# Fitting a minibinder to PhoP

The surface this binder covers on PhoP, the bacterial alkaline phosphatase synthesis transcriptional regulatory protein, combines a helix bearing aromatic side chains with a neighbouring tryptophan-containing loop. Charged residues border the patch.

Target sequence: MSGAQKTILVVDDDEDFREQMSLQLEAAGYNVVTADGEEAARRTLEDLNPDLAVIDLMMEHVDGGFTLAYRLKKRQPPVPVIMITAVASETGLDFASAAASESGWMRVDALLSKPVRPEQLRREIARLLPE

Starting binder, 68 residues: GLSRKEIIEKGIKYLKDNYGESFDEYLKERELELDEDLINYIFFAFRAYLRKKFGKEELDKLFKYLNQ

Predicted starting complex, target first:
Amino acid sequence: MSGAQKTILVVDDDEDFREQMSLQLEAAGYNVVTADGEEAARRTLEDLNPDLAVIDLMMEHVDGGFTLAYRLKKRQPPVPVIMITAVASETGLDFASAAASESGWMRVDALLSKPVRPEQLRREIARLLPE
Amino acid sequence: GLSRKEIIEKGIKYLKDNYGESFDEYLKERELELDEDLINYIFFAFRAYLRKKFGKEELDKLFKYLNQ
Repeated sequence: MSGAQKTILVVDDDEDFREQMSLQLEAAGYNVVTADGEEAARRTLEDLNPDLAVIDLMMEHVDGGFTLAYRLKKRQPPVPVIMITAVASETGLDFASAAASESGWMRVDALLSKPVRPEQLRREIARLLPE
Repeated sequence: GLSRKEIIEKGIKYLKDNYGESFDEYLKERELELDEDLINYIFFAFRAYLRKKFGKEELDKLFKYLNQ
């Protein structure tokens, strides 16, 4: 009957991006929790079981997006992860190439490029969190 | 040619052979375990770390090895 409101964790060190994502996803009917980095997200995850996470790949800690995604995929059940990347980053370009070439192997639920179109993000979330 | 998974596995072997102590310390400090299902995240995380800690030249050596 009535389903619980889905919770999206948004992790990005850009405050404007977090606010824009919160507004767009809340308008779409999701509960949104934000974190400004990997450490804040890890603390949040001690008490939160998000239904999906949107993670900026290139946060303050250059490896933080990858390690956070690892932790989310290790959870039971695994949390769907949408990775967001700026195409200009060498690390982001390398990951995007690997993900595109080996989609069945890479375990990336979705990869989106900045600037993120809200409708594209909402489509990917809906695909990964069917009602 | 090698699949992307085989390239990552080749890269992990290179990292263990050339940076083994740093790689083991990194995994311990980040509380990561080598997990064949999630090895891609570990590989890319350590590559980002390697570039920052040891510089682009060391990362270039990895790329050269992987392209052989």

Every structure and binding change here is a computational prediction, not an experimental observation. Each mutant is compared with the parent sequence, the best design so far, and all mutations are in the binder.

## Mutant 1: A45V and K56R

Q: A45 in helix 2 rests against target F66, while K56 in helix 3 has no steady target contact. Which way do A45V and K56R move binding?

A: Sharply downward, in the prediction. No reliable bound arrangement emerges, perhaps because branched valine needs more room than alanine. The parent sequence stays.

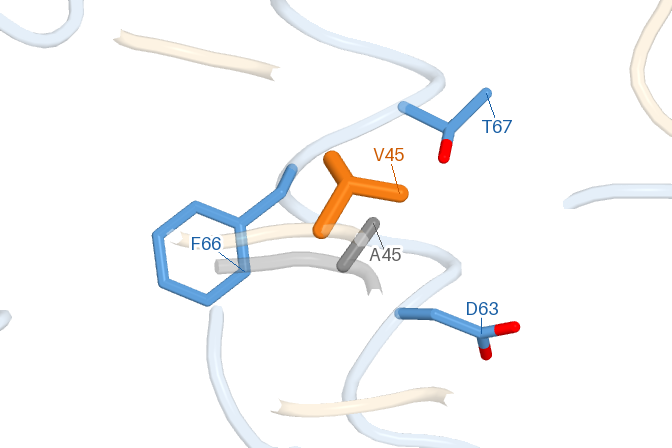
A45V beside target D63, F66 and T67, with the old side chain gray, the new one orange and target residues blue. The close-ups each come from a single predicted structure, whose polar contacts are dashed; only those that persist from model to model count as bonds in the text.

## Mutant 2: R47A and A48G

Q: In helix 2, R47 forms a salt bridge with target D94, and A48 meets target V62 and D63. Are R47A and A48G favourable?

A: Favourable for predicted binding, and both join the parent sequence. The smaller residues only graze PhoP, but the binder shifts: its K52 pairs with target D63 as its D35 releases target K74. Trimming may let the helix settle better, though neither mutation can be credited alone.

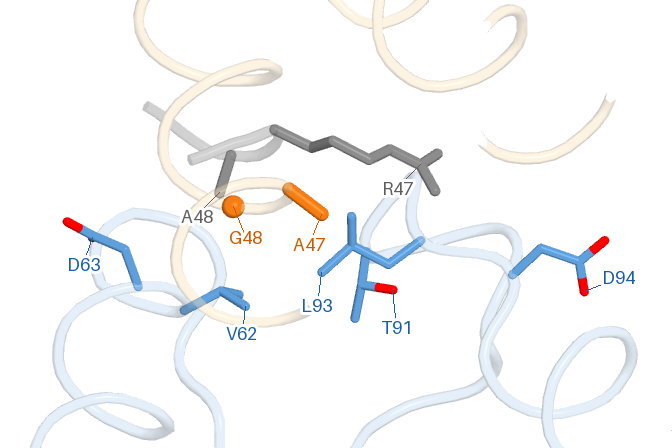
R47A and A48G with target V62, D63, T91, L93 and D94.

## Mutant 3: R30K and G48R

Q: R30 in helix 1 pairs with target D63 and hydrogen-bonds through its backbone to target R71. G48 grazes target V62 and D63. Are R30K and G48R bad news?

A: Yes, modelled binding suffers. K30 keeps both links and adds target E38, while R48 reaches the target backbone at L57 and V62. However, binder K52 loses its salt bridge, suggesting that the added bulk disturbs the fit.

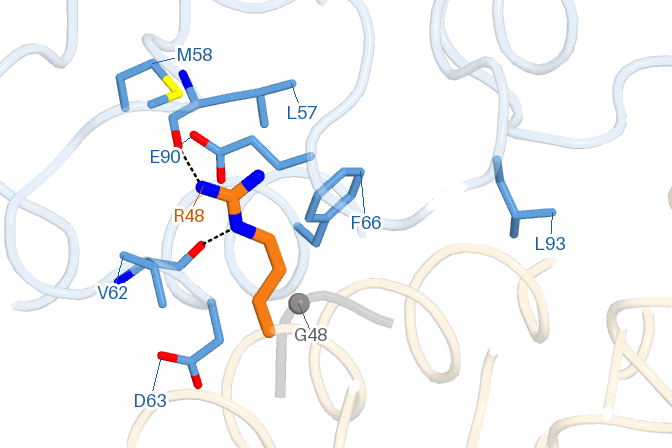
G48R among target residues including L57, V62, D63 and F66.

## Mutant 4: G48V and L50F

Q: G48 skims target V62 and D63, while nearby L50 has no lasting target contact. Where do G48V and L50F send binding?

A: Downward, by the model's estimate. V48 meets target V62 and F66, and F50 stays unengaged. Binder A45 loses target F66, so valine may be propping the helix away.

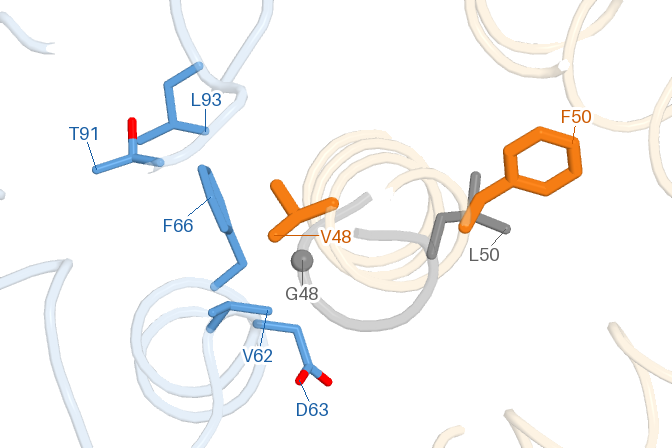
G48V and L50F with target V62, D63, F66, T91 and L93.

## Mutant 5: Y41M and F44H

Q: In helix 2, Y41 touches target A69, Y70, K73 and V108, and F44 touches target F66, F95 and M106. Do Y41M and F44H favour binding?

A: No, they are predicted to be unfavourable. M41 contacts target F66, A69 and Y70, while H44 reaches only target F66 and L93. A polar histidine probably suits this greasy patch less well, although either mutation could be responsible.

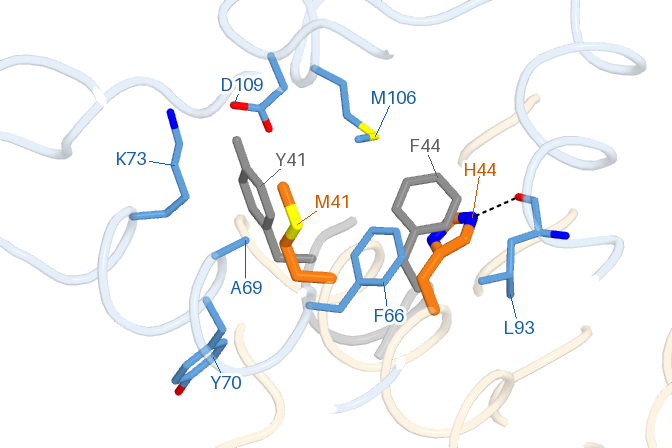
Y41M and F44H near target F66, A69, Y70, K73 and L93.

## Mutant 6: R4D

Q: R4 in helix 1 lies against target W105. Is R4D bad news?

A: No, good news: predicted binding rises, and R4D enters the parent sequence. D4 still touches target W105, and binder N40 moves its hydrogen bond from the backbone of target R107 to that of M106. A negative charge may better suit a loop carrying that arginine, though no new salt bridge appears.

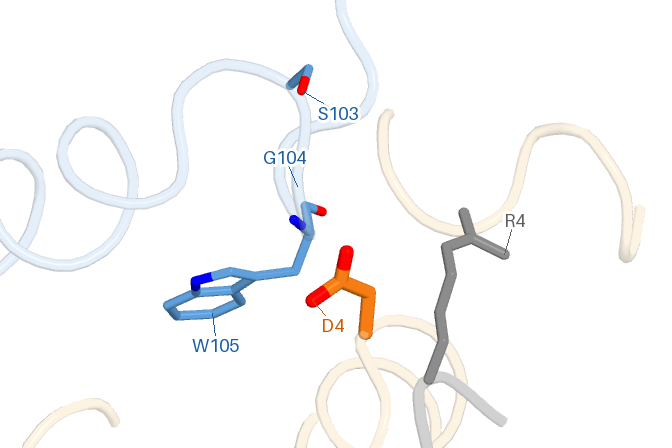
R4D beside target S103, G104 and W105.

## Mutant 7: I8W and E33T

Q: I8 in helix 1 touches target W105. Loop residue E33 pairs with target K74 and hydrogen-bonds through its backbone to target Y70. How do I8W and E33T shift binding?

A: Computed binding deteriorates. W8 adds target M106, but T33 keeps only the backbone bond. The lost charge pair plausibly outweighs the extra packing.

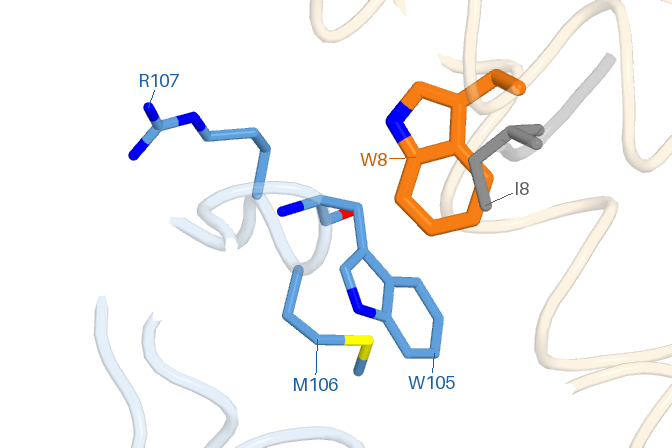
I8W with target W105, M106 and R107.

## Mutant 8: A45V

Q: A45 now sits against target D63 and F66. Is A45V favourable on its own?

A: Strongly unfavourable, the model predicts, and the binder has no convincing placement. Valine alone is enough to cause this, which suggests there is room for little beyond a methyl group.

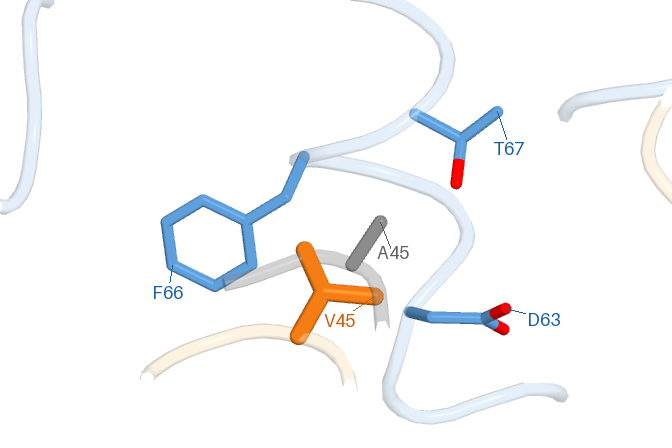
A45V with target D63, F66 and T67.

## Mutant 9: L38K and R51K

Q: Loop residue L38 nestles against target Y70, K73 and K74, and R51 in helix 2 touches target M59. Do L38K and R51K spell trouble?

A: Yes, predicted binding suffers badly, with no trustworthy complex. Placing a positive charge beside two target lysines is the likely problem, though R51K may contribute.

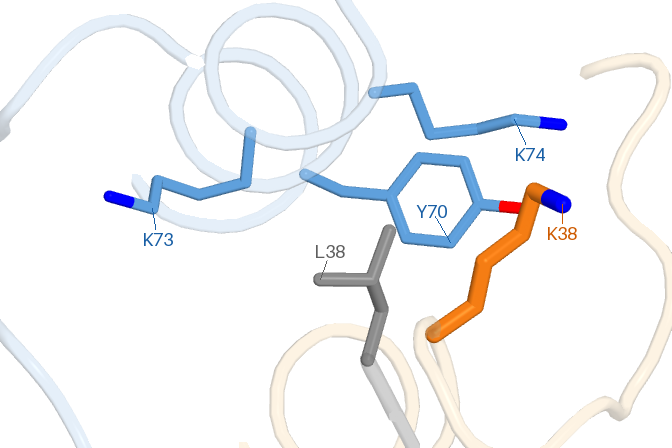
L38K overlaid on the earlier design's pose, with target Y70, K73 and K74.

## Mutant 10: G48R

Q: G48 only brushes target V62 and D63. Which direction does binding take with G48R alone?

A: Downward, as modelled. R48 touches target F66 and hydrogen-bonds to the backbone of target V62, but binder A45 and Y49 both lose target D63. The long side chain seems to gain contacts at its neighbours' expense.

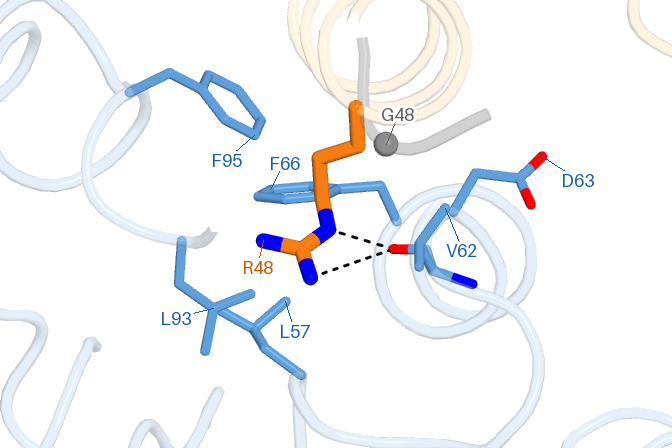
G48R with target L57, V62, D63, F66, L93 and F95.

## Mutant 11: F43V

Q: F43 in helix 2 leans on target W105. Is F43V favourable or unfavourable?

A: Very unfavourable for predicted binding. V43 makes no steady target contact, and binder A45 loses target F66. Valine is probably too short to reach the tryptophan and support the helix.

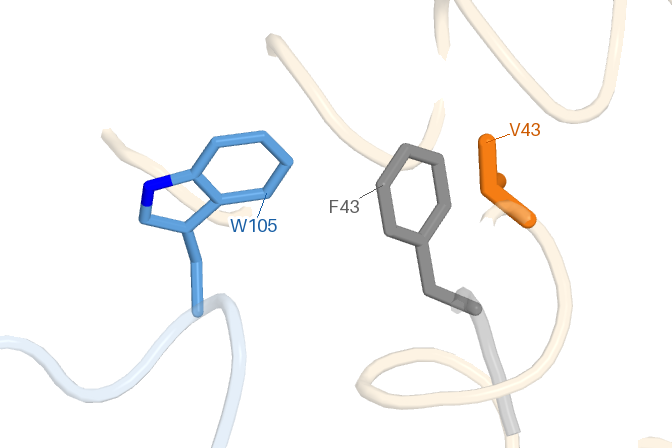
F43V beside target W105.

## Mutant 12: N40F and F44Y

Q: N40 in helix 2 hydrogen-bonds to target M106's backbone and touches target R107. F44 sits among target F66, F95, A98, W105 and M106. Are N40F and F44Y bad news?

A: Yes, binding is expected to weaken. F40 touches target W105 and M106 but cannot make asparagine's hydrogen bond, and Y44 loses target A98 and W105. Either loss could explain the decline.

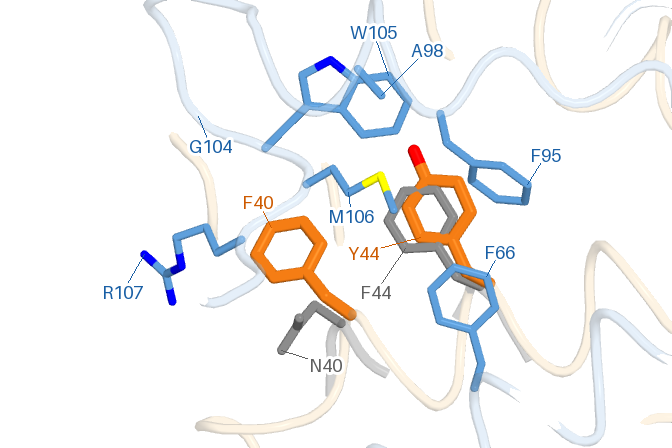
N40F and F44Y near target F66, F95, W105, M106 and R107.

## Mutant 13: I42Q

Q: I42 in helix 2 rests on target Y70. Does I42Q move binding up or down?

A: Far down, in the prediction. Q42 still touches that tyrosine, so the contacts offer little explanation. Burying a polar amide in place of a hydrocarbon may be costly.

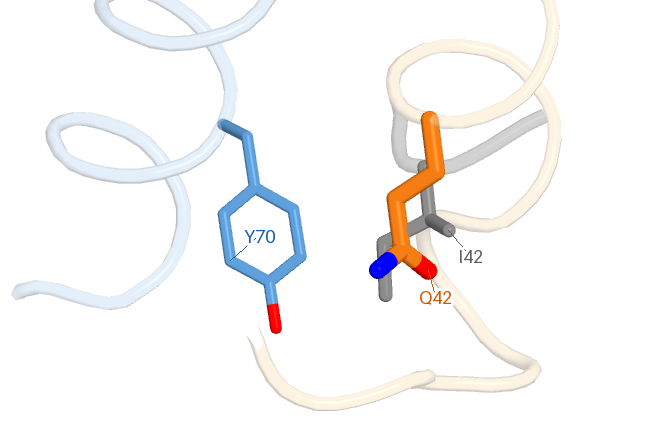
I42Q beside target Y70.

## Mutant 14: Y41H and I42N

Q: Y41 touches target A69, Y70 and K73 and hydrogen-bonds to target R107's backbone. I42 also meets target Y70. Are Y41H and I42N favourable?

A: They are computed to be highly unfavourable, leaving the binder's position uncertain. Two smaller, more polar residues probably strip away the hydrophobic cover around the target tyrosine.

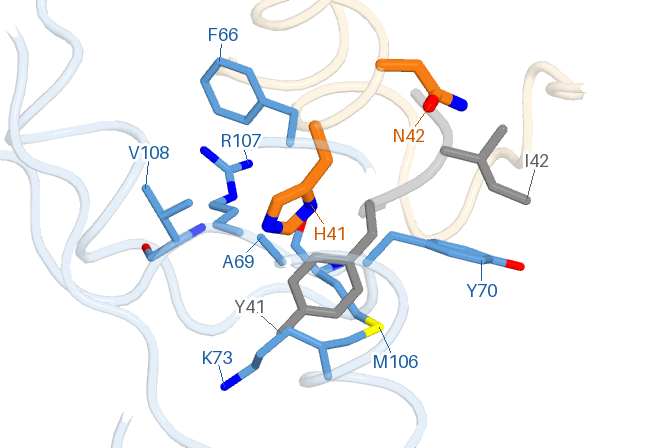
Y41H and I42N near target A69, Y70, K73 and R107.

## Mutant 15: F44I and F63L

Q: F44 contacts target F66, F95, A98, W105 and M106, while binder F63 in helix 3 touches the same tryptophan. Do F44I and F63L hurt?

A: Yes, modelled binding suffers. I44 retains only target F66 and F95, and L63 merely skims target L93 and A98. Hydrophobicity alone seems insufficient without the rings' reach.

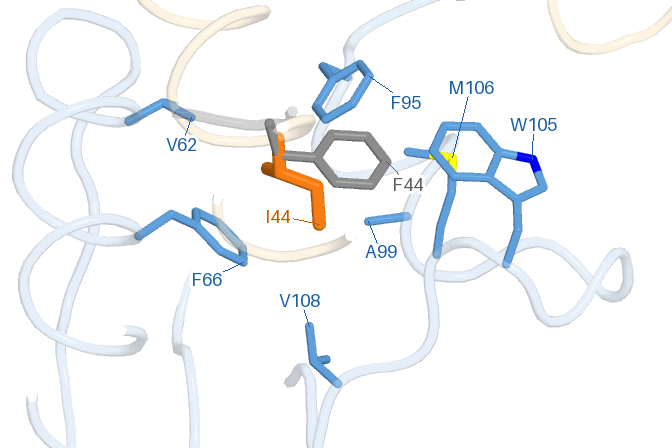
F44I near target F66, F95, W105 and M106.

## Mutant 16: A45K

Q: A45 is tucked against target D63 and F66. Which way does A45K take binding?

A: Steeply downward in the model, with no dependable docking. Lysine could in principle pair with the aspartate, but like valine it is probably too large here.

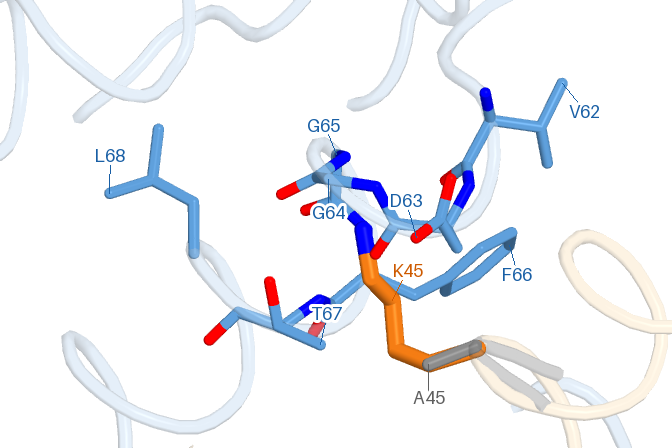
A45K overlaid on the earlier design's pose, near target D63, F66 and T67.

## Mutant 17: K5M and E31Q

Q: Neither K5 in helix 1 nor loop residue E31 consistently touches PhoP. Are K5M and E31Q favourable?

A: Favourable for predicted binding, and the parent sequence takes both. M5 lies against target R107, while Q31 just brushes target R71. Methionine may replace charge repulsion with packing along the arginine, though its effect is not isolated.

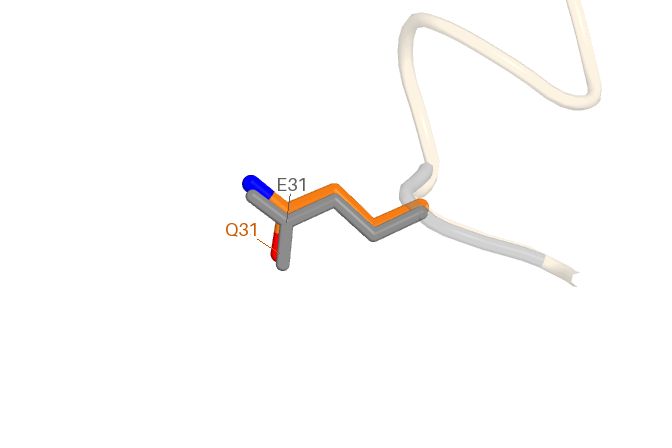
E31Q, with no target residue close enough to be drawn.

## Mutant 18: N40W

Q: N40 now hydrogen-bonds to the backbone of target M106 and R107. Is N40W bad news?

A: Yes, predicted binding suffers greatly. W40 touches target W105, M106 and R107 without those bonds, and binder M5 and I8 lose contacts with that loop. Like phenylalanine, tryptophan appears to be a poor substitute for a compact hydrogen-bonding group.

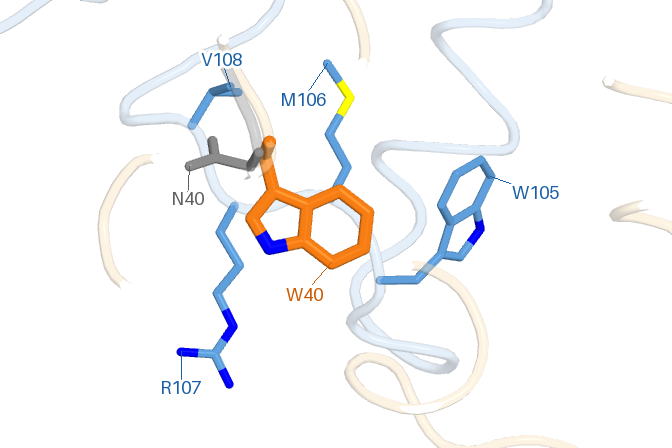
N40W with target W105, M106, R107 and V108.

## Mutant 19: Y26Q and R30L

Q: In helix 1, Y26 hydrogen-bonds to target D63, while R30 pairs with target E38 and D63 and hydrogen-bonds to target T67 and R71. Where do Y26Q and R30L send binding?

A: Sharply downward, by prediction, and no credible complex emerges. Leucine cannot form salt bridges and glutamine has less reach than tyrosine, so the polar network probably unravels.

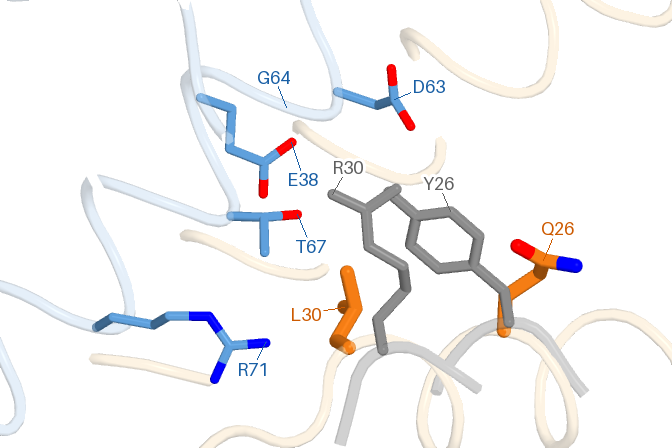
Y26Q and R30L overlaid on the earlier design's pose, with target E38, D63, G64, T67 and R71.

## What PhoP wants from a binder

The best design is mutant 17, which carries R4D, K5M, E31Q, R47A and A48G. It is predicted to bind far better than the start, with a confidently modelled interface.

Final sequence: GLSDMEIIEKGIKYLKDNYGESFDEYLKERQLELDEDLINYIFFAFAGYLRKKFGKEELDKLFKYLNQ

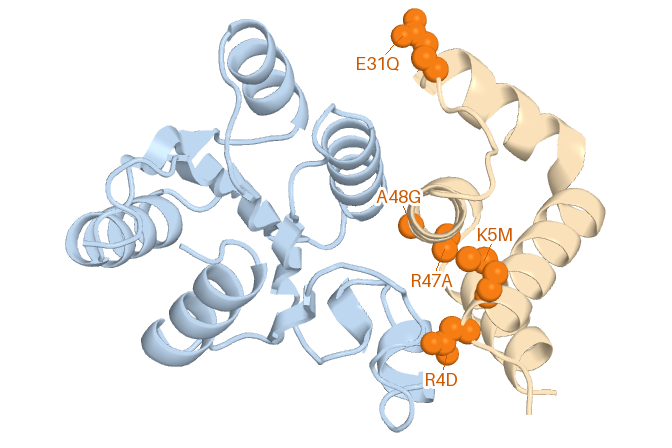
The final complex, with the target pale blue, the binder pale orange and side chains that differ from the start as orange spheres.

The predictions favour a hydrophobic centre in and beside helix 2. Binder L38, Y41 and I42 surround target Y70, aromatic F43 reaches target W105, and aromatic F44 fills the patch around target F66 and F95. Small residues matter too, with alanine preferred at binder position 45 and glycine at 48.

Around that centre, they favour matched polar groups: binder N40 for the backbone of target M106 and R107, binder Y26, R30 and K52 for target D63, and acidic loop residues for target K74. Some of these preferences rest only on paired mutations or modelled contacts.

They argue against bulk at binder positions 40, 45 and 48, polar replacements in the hydrophobic centre, and probably positive charge facing target K73, K74 or R107. A larger side chain can gain contacts of its own and still lower predicted binding when its neighbours lose theirs.